Fitting a nanobody to a helical face of a DUF4325 protein

This site on a bacterial DUF4325 domain-containing protein posed a problem of mixed chemistry: its largely helical surface set aromatic and aliphatic side chains among acids and bases. Covering the greasy parts risked stripping water from nearby charges without giving them a partner. All structures and binding outcomes here were computed, and none was measured.

The target sequence: MNENEILIKVFDIAKVDFVGSRFAGEEIRKIIDSAISKNKKAILDFENISGITQSFGDEIIGIYIRAFGIDFVKNNIEIINANDKIRTILNSVANYSKKLRKTA

The starting nanobody: QVQLQESGGGLVQAGGSLRLSCAGSGRTPNVKFVAWFRQAPGKEREFVSSILYSSDITVYRDSVKGRFTIARDNAANAVYLQMNSLKPEDTAVYYCAADYSDSRGDYWGQGTQVTVSS

Co-folded model of the target and the binder:
């Protein structure tokens, strides 16, 4: 058990293999926020997830990049077991969010 | 159309305090976070502080940690930045920015001048 990490299995929360639900995104953010508040790294596990929407990707990653910056996200949020389609969407969300944040 | 309005700027001696407010007008959509930025003449705009509405987690630029406090007032639909122990290098136009529900764009205020004299 790693006391400095919190594992978030996306499938266990979303209960579907294609995730576009705002509800699922908001529930995952509550867990991410809890991990950050405890100085723990949030590990998002996409096992059994075939795809996501950009809205969902924004809810779990984009918001944090815009609010806190990309370096904060790299240090506090990790993505595992994401297929290429999911990684493409998350990269698109991250690039858009970094662009907005760089005006700072 | 959502518009943000900063207020509370002014002239203050070094060591003094100011409280900036960022208020929204028009409709009150779900806000995800509010951030403060500042820009001194001839310099790029820089991040000062942010607050995430879901959890009240805050982040500060290192140079203002311990001196500035960001907080929200949900009843007033506003965020404030309490600035203590002000230094001449804090002199800038301060902007607030907000991000809403689906994050399709940021909204910015017009800025408020803060001038710290020595």
């Amino acid at each position: 058990m790693n006391e400095n990490e919190i594992l978030i299995k996306v499938f266990d929360i979303a209960k579907v293999d294609f995730v576009g639900s705002r509800f699922a995104g908001e529930e995952i953010r509550k867990i991410i926020d809890s991990a950050i508040s405890k100085n723990k790294k949030a590990i998002l596990d996409f096992e059994n997830i075939s795809g996501i929407t950009q809205s969902f990707g924004d809810e779990i990653i984009g918001i944090y990049i815009r609010a806190f910056g990309i370096d904060f996200v790299k240090n506090n949020i990790e993505i595992i077991n994401a297929n290429d389609k999911i990684r493409t969407i998350l990269n698109s969300v991250a690039n858009y969010s970094k662009k907005l944040r760089k005006t700072a | 159309q959502v518009q943000l309005q900063e207020s509370g700027g002014g002239l203050v001696q070094a060591g003094g305090s100011l409280r900036l407010s960022c208020a929204g007008s028009g409709r009150t959509p779900n806000v995800k976070f509010v951030a403060w930025f500042r820009q001194a003449p001839g310099k790029e705009r820089e991040f000062v502080s942010s607050i995430l509405y879901s959890s009240d987690i805050t982040v500060y630029r290192d140079s203002v940690k311990g001196r500035f406090t960001i907080a929200r007032d949900n009843a007033a639909n506003a965020v404030y930045l309490q600035m203590n122990s002000l230094k001449p290098e804090d002199t800038a136009v301060y902007y607030c920015a907000a991000d809403y529900s689906d994050s399709r764009g940021d909204y910015w205020g017009q800025g408020t001048q803060v001038t710290v004299s020595s």

Numbering is sequential along each chain, not an antibody scheme. All mutations were in the nanobody, and each candidate was built from and compared with the template, the best design so far.

The first candidate put leucine in place of Asp99, which formed a salt bridge with target Arg66, and glycine in place of Asp106, which grazed target Arg66 and Leu100. Predicted binding was far weaker. No reliable pose emerged, though removing both acids near that arginine may have contributed.

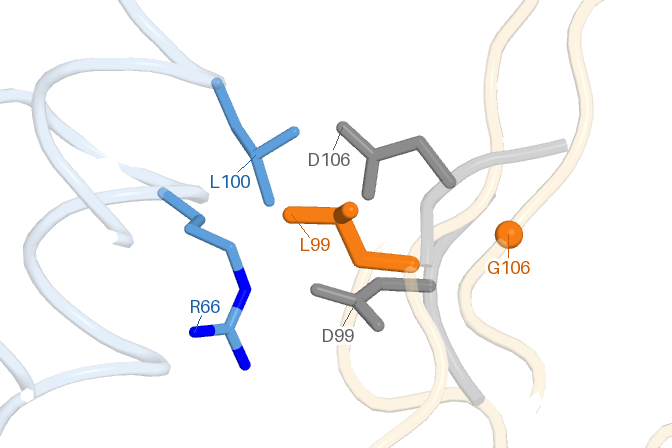
Leu99 and Gly106, overlaid on the earlier pose by target Arg66 and Leu100, with old side chains gray, new ones orange and target residues blue. Only one of the repeated predictions is pictured each time, with dashes for its possible hydrogen bonds; some don't hold up in repeat predictions, and the text doesn't count them.

Next came glutamate in place of Leu52, leucine in place of Ile57 and leucine in place of Gly105. Leu52 had rested on target Tyr64 and Phe68, Ile57 on target Asp33, Ile36 and Phe68, and Gly105 had no steady partner. The candidate badly underperformed in silico. Its placement was uncertain, but a charge against aromatic rings was a plausible liability.

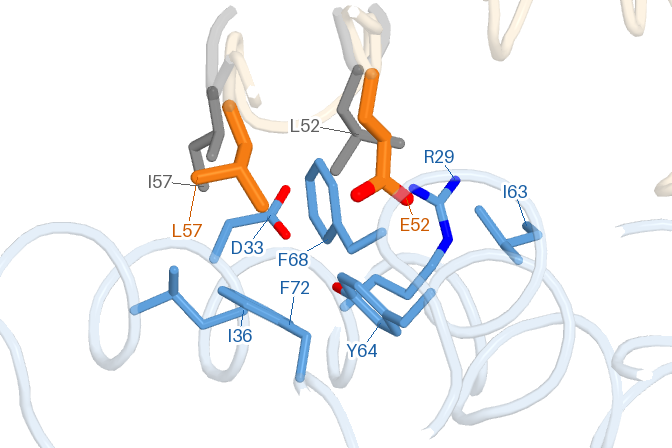
Glu52 and Leu57, overlaid on the earlier pose near target Ile36, Tyr64 and Phe68.

In CDR3, arginine went in place of Ser101, valine in place of Arg104 and leucine in place of Asp106. Ser101 had no stable contact, Arg104 made a backbone hydrogen bond to target Tyr96, and Asp106 skimmed target Arg66 and Leu100. Predicted binding was far stronger, and this became the template. Arg101 formed a salt bridge with target Glu26, as did the unchanged Asp102 with target Arg22. Val104 and Leu106 made only glancing contact, so charge pairing seemed the likelier explanation, although no mutation was isolated.

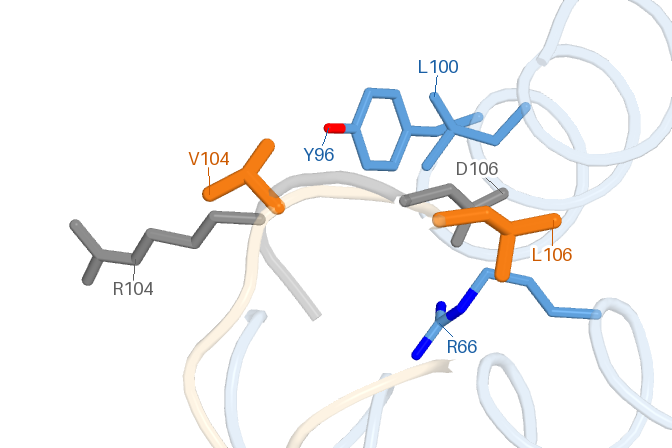
Val104 and Leu106 with target Arg66, Tyr96 and Leu100.

Glutamate in place of Ser55, a hydrogen-bond partner of target Asp33, was paired with glycine in place of Asp102, the partner of target Arg22. Predicted binding stayed about level, and the template stood. Glu55 lay against target Asp33 and Ser37, while Gly102 had no steady contact. Added packing by the nanobody's Phe33, Leu52 and Ser54 may have offset the lost salt bridge.

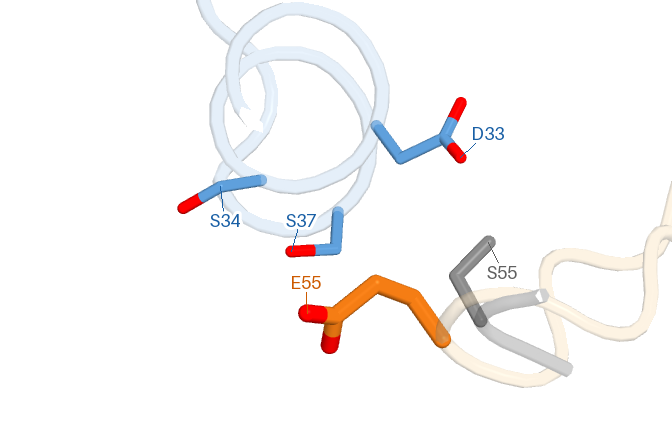
Glu55 with target Asp33, Ser34 and Ser37.

The same pair was then joined by aspartate in place of Asn30, which had no lasting target contact. Again the prediction hardly moved. Asp30 stayed clear of the target, Gly102 made a backbone hydrogen bond to target Arg66, and the nanobody's Lys32 lost its salt bridge to target Glu59. Position 30 appeared to matter little.

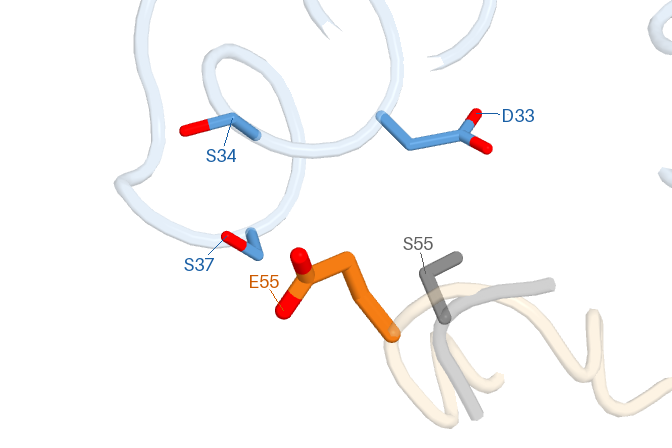
Glu55 beside target Asp33, Ser34 and Ser37.

Another candidate carried arginine in place of Phe33, glutamine in place of Ser55 and methionine in place of Ile57. Phe33 had packed against target Arg66 and Ala67, while the other two met target Asp33 and, for Ile57, target Ile36 and Phe68. The set was predicted to impair binding severely and gave no trustworthy pose. An arginine facing target Arg66 could have been repelled.

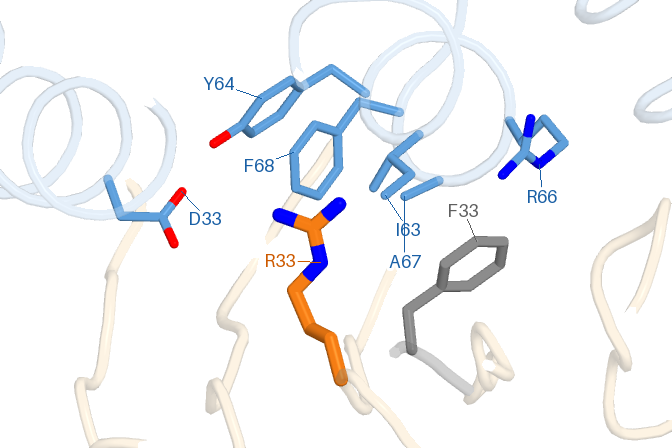
Arg33 with target Ile63, Arg66, Ala67 and their neighbors.

Leucine in place of Phe33 came with glutamate in place of Asp102 and serine in place of Gly105. The old residues had respectively covered target Arg66 and Ala67, paired with target Arg22 and brushed target Leu100. This underperformed in silico by a wide margin. Leu33 still reached target Ile63, Arg66 and Ala67, but Glu102 had no steady partner. Since losing that salt bridge had been tolerated before, the missing ring was a reasonable suspect.

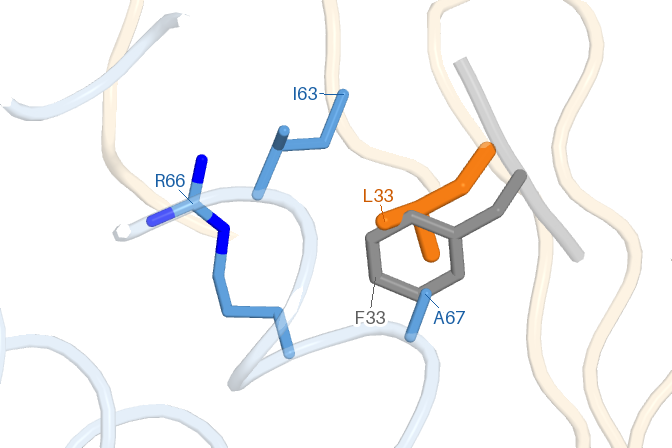
Leu33 with target Ile63, Arg66 and Ala67.

Leucine in place of Val104, threonine in place of Gly105 and glycine in place of Leu106 altered a stretch that lightly touched target Tyr96 and Leu100. Predicted binding was weaker. Leu104 and Thr105 only skimmed the surface and Gly106 lost contact, changes too small to explain the result clearly.

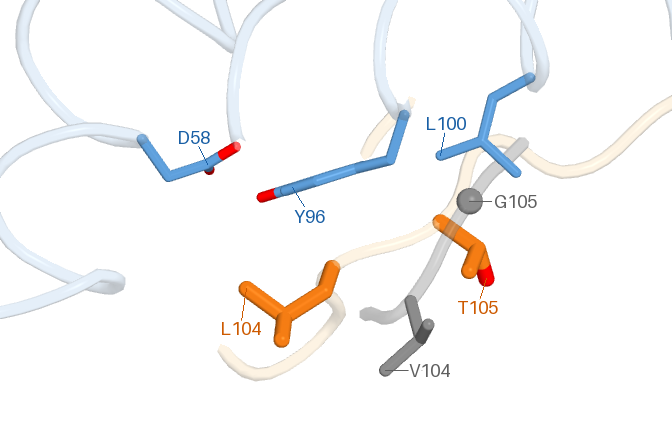
Leu104 and Thr105 with target Asp58, Tyr96 and Leu100.

Isoleucine in place of Lys32 was combined with glutamate in place of Ser55 and glutamine in place of Gly105. Lys32 had paired with target Glu59 and leaned on target Ile63, Ser55 had bonded to target Asp33, and Gly105 had grazed target Leu100. The candidate outperformed the template in silico and replaced it. Ile32 kept the contact with target Ile63, which the nanobody's Phe33 now shared, Glu55 reached target Ser37, and Gln105 remained peripheral. Better nonpolar packing may have outweighed the lost salt bridge.

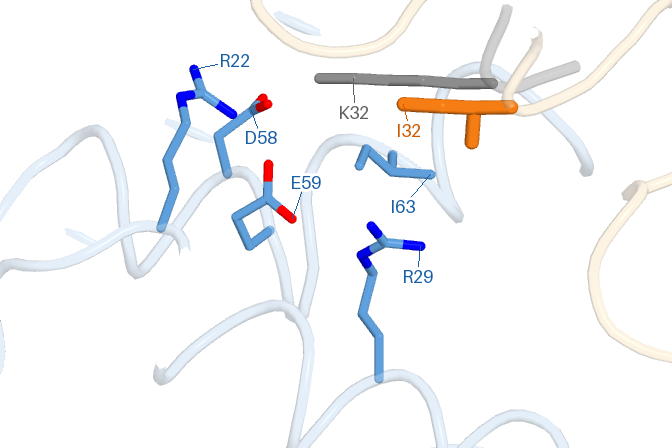
Ile32 with target Glu59, Ile63 and surrounding residues.

Methionine then went in place of Val59, which sat on target Phe68 and Phe72, and tyrosine in place of Asp102, now barely reaching target Arg22. Predicted binding was essentially unchanged, so neither was kept. Met59 covered the same rings, and Tyr102 packed against target Arg22 and hydrogen-bonded to target Glu26. Contacts lost by the nanobody's Ser50 and Val104 perhaps cancelled any gain.

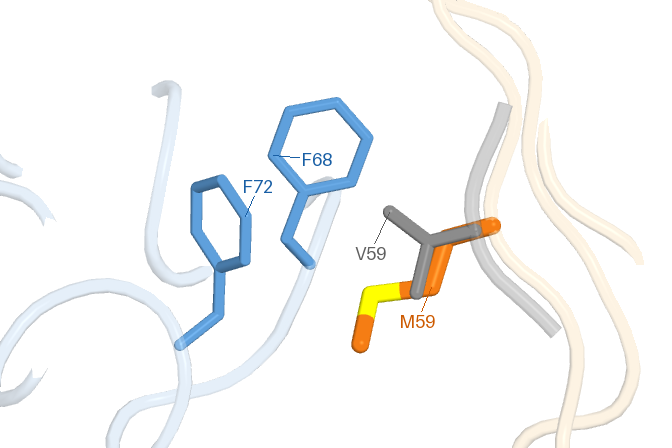
Met59 with target Phe68 and Phe72.

Methionine in place of Leu52, glycine in place of Glu55 and leucine in place of Asp99 changed the residues meeting target Phe68, target Asp33 and Ser37, and target Arg66, respectively. Together they were predicted to impair binding. Met52 added target Tyr64 and Leu99 found target Ile63, but the salt bridge was gone and Gly55 scarcely reached target Ser37. Either loss could have been responsible.

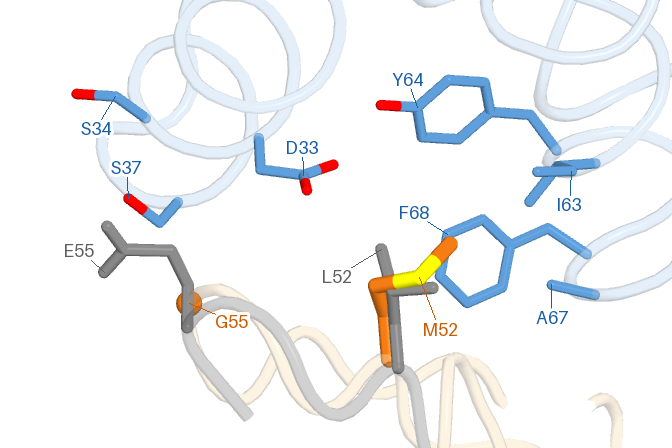
Met52 and Gly55 with target Asp33, Ser37, Tyr64 and Phe68.

Arginine in place of Glu55, histidine in place of Ile57 and isoleucine in place of Gln105 followed. Glu55 had lain on target Asp33 and Ser37, Ile57 on target Asp33, Ile36 and Phe68, and Gln105 at the edge of target Leu100. Predicted binding fell steeply, with no dependable pose. Polar histidine may have suited the greasy patch poorly.

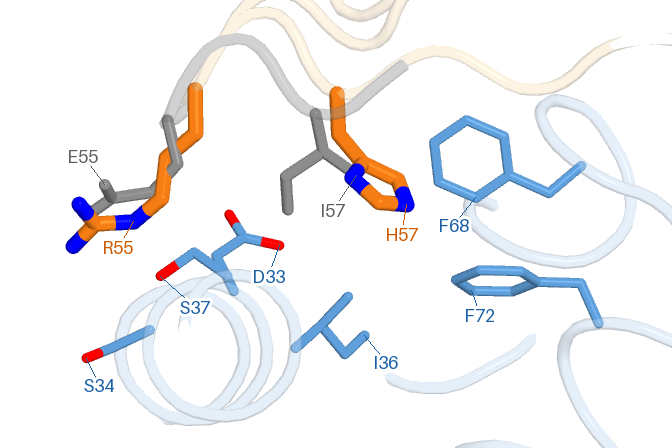
Arg55 and His57 with target Asp33, Ile36, Ser37 and Phe68.

Leucine in place of Phe33, which covered target Ile63, Arg66 and Ala67, was tried with arginine in place of Ser50, which hydrogen-bonded to the backbone of target Ala67 and touched target Phe68. The pair greatly underperformed in silico and could not be placed with confidence. Besides the ring's loss, arginine was probably too bulky for the serine's niche.

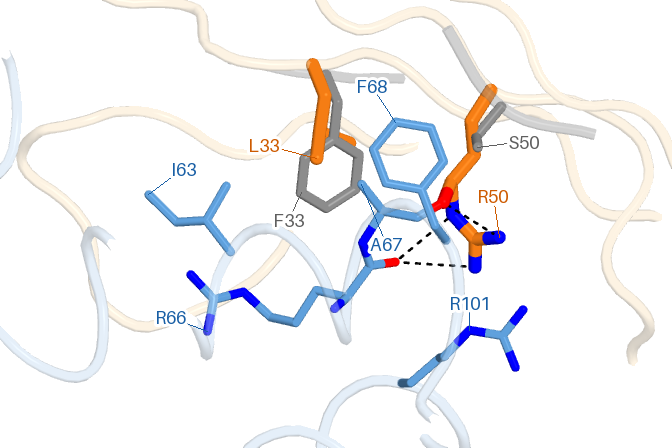
Leu33 and Arg50 with target Ile63, Arg66, Ala67 and Phe68.

Methionine in place of Leu52, on target Phe68, and leucine in place of Asp99, paired with target Arg66, returned with Glu55 intact. The candidate roughly matched the template in silico and was not adopted. Met52 again reached target Tyr64, and Leu99 target Ile63. This pointed to Gly55 as the cause of the earlier decline and suggested that the Asp99 salt bridge was dispensable here.

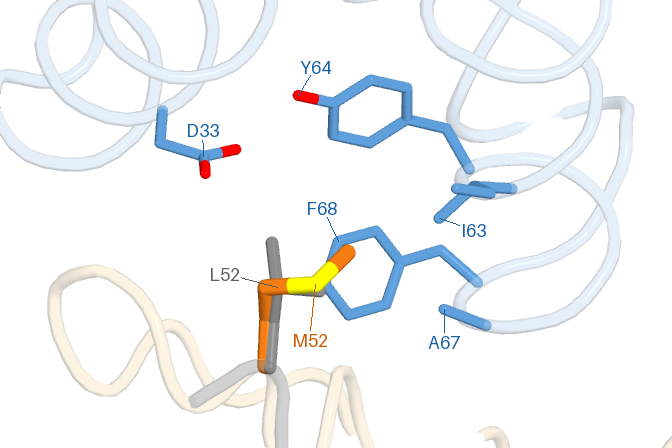
Met52 with target Tyr64, Phe68 and nearby residues.

Asparagine in place of Asp99 and glutamate in place of Ser103 changed the salt-bridge partner of target Arg66 and a residue that merely brushed it. These were predicted to improve binding and entered the template. Asn99 hydrogen-bonded to that arginine, as did the backbone of Val104, while Glu103 hardly touched it. The loop may have settled more favorably, but neither mutation could be credited alone.

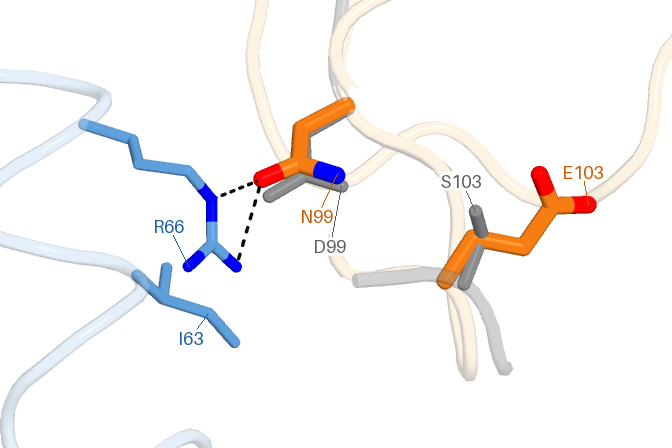
Asn99 and Glu103 with target Ile63 and Arg66.

Tyrosine in place of Phe33, aspartate in place of Leu52 and glutamine in place of Glu55 affected contacts with target Ile63, Arg66 and Ala67, target Phe68, and target Asp33 and Ser37, respectively. Predicted binding was much weaker, and no convincing pose was found. As with glutamate earlier, an acid at 52 likely clashed chemically with the aromatic patch, though the added hydroxyl at 33 could also have hurt.

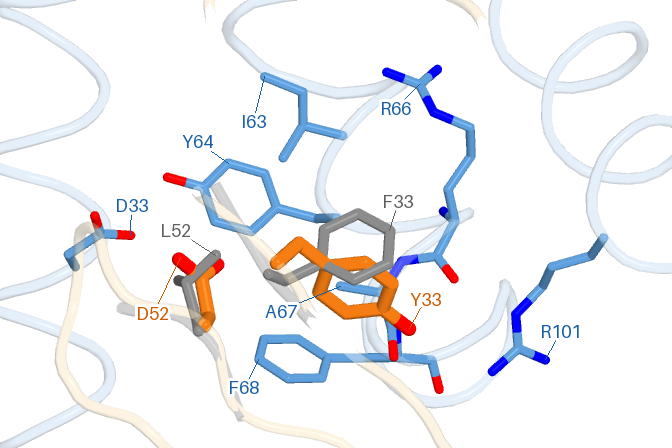
Tyr33 and Asp52, overlaid on the earlier pose near target Tyr64, Arg66, Ala67 and Phe68.

Histidine went in place of Ile32, glutamine in place of Ser54 and tyrosine in place of Asp102. These had respectively packed on target Ile63, hydrogen-bonded to target Asp33 and paired with target Arg22. The candidate heavily underperformed in silico. Each new residue still touched the same partner, but the hydrogen bond and salt bridge vanished. Tyr102 had been tolerated before, making positions 32 and 54 likelier causes.

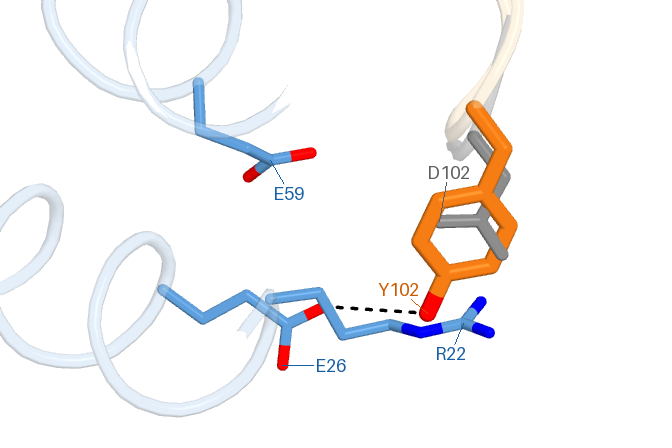
Tyr102 with target Arg22, Glu26 and Glu59.

Alanine in place of Ser54 and proline in place of Glu55, both contacts of target Asp33, came with isoleucine in place of Val104, which met target Arg66 and Tyr96. Predicted binding weakened. Ile104 packed more widely, reaching target Leu100, but Ala54 lost the hydrogen bond and Pro55 no longer reached target Ser37. The CDR2 losses probably dominated.

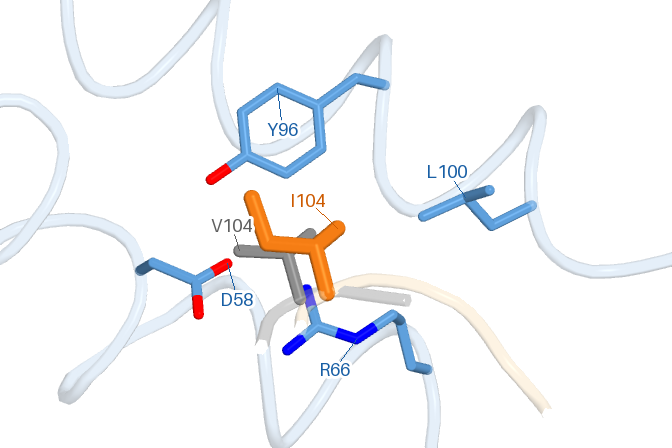
Ile104 with target Asp58, Arg66, Tyr96 and Leu100.

The best design was therefore the template carrying Ile32, Glu55, Asn99, Arg101, Glu103, Val104, Gln105 and Leu106. It had a confidently modelled interface and far stronger predicted binding than the start.

Its sequence: QVQLQESGGGLVQAGGSLRLSCAGSGRTPNVIFVAWFRQAPGKEREFVSSILYSEDITVYRDSVKGRFTIARDNAANAVYLQMNSLKPEDTAVYYCAANYRDEVQLYWGQGTQVTVSS

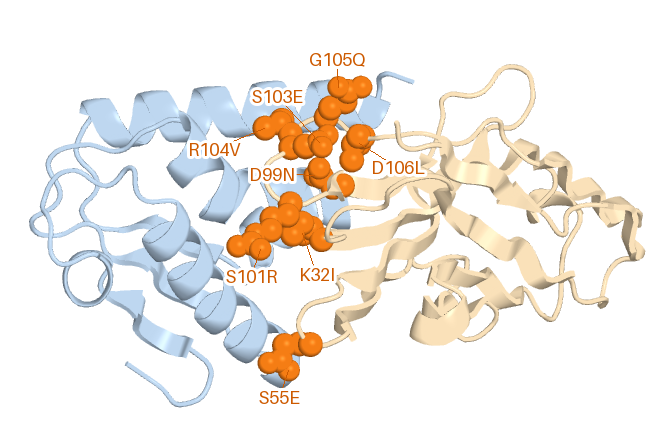
The final complex, with the target pale blue, the nanobody pale orange and side chains differing from the start as orange spheres.

Overall, the predictions favored a nonpolar core: the nanobody's Ile32 and Phe33 over target Ile63, Arg66 and Ala67, and its Leu52, Ile57 and Val59 around target Phe68, with methionine tolerated at 52 and 59. They favored small hydrogen-bonding serines at nanobody positions 50 and 54, facing the target's Ala67 backbone and Asp33, and a side chain at 55 long enough to reach target Ser37. In CDR3, the preferred design paired Arg101 with target Glu26 and Asn99 with target Arg66, while 102 was more forgiving. Mostly on the evidence of combined mutations, they argued against acids at 52, bulk at 50, glycine at 55 or 106, and replacing the nanobody's Phe33, Ser54 or Ile57.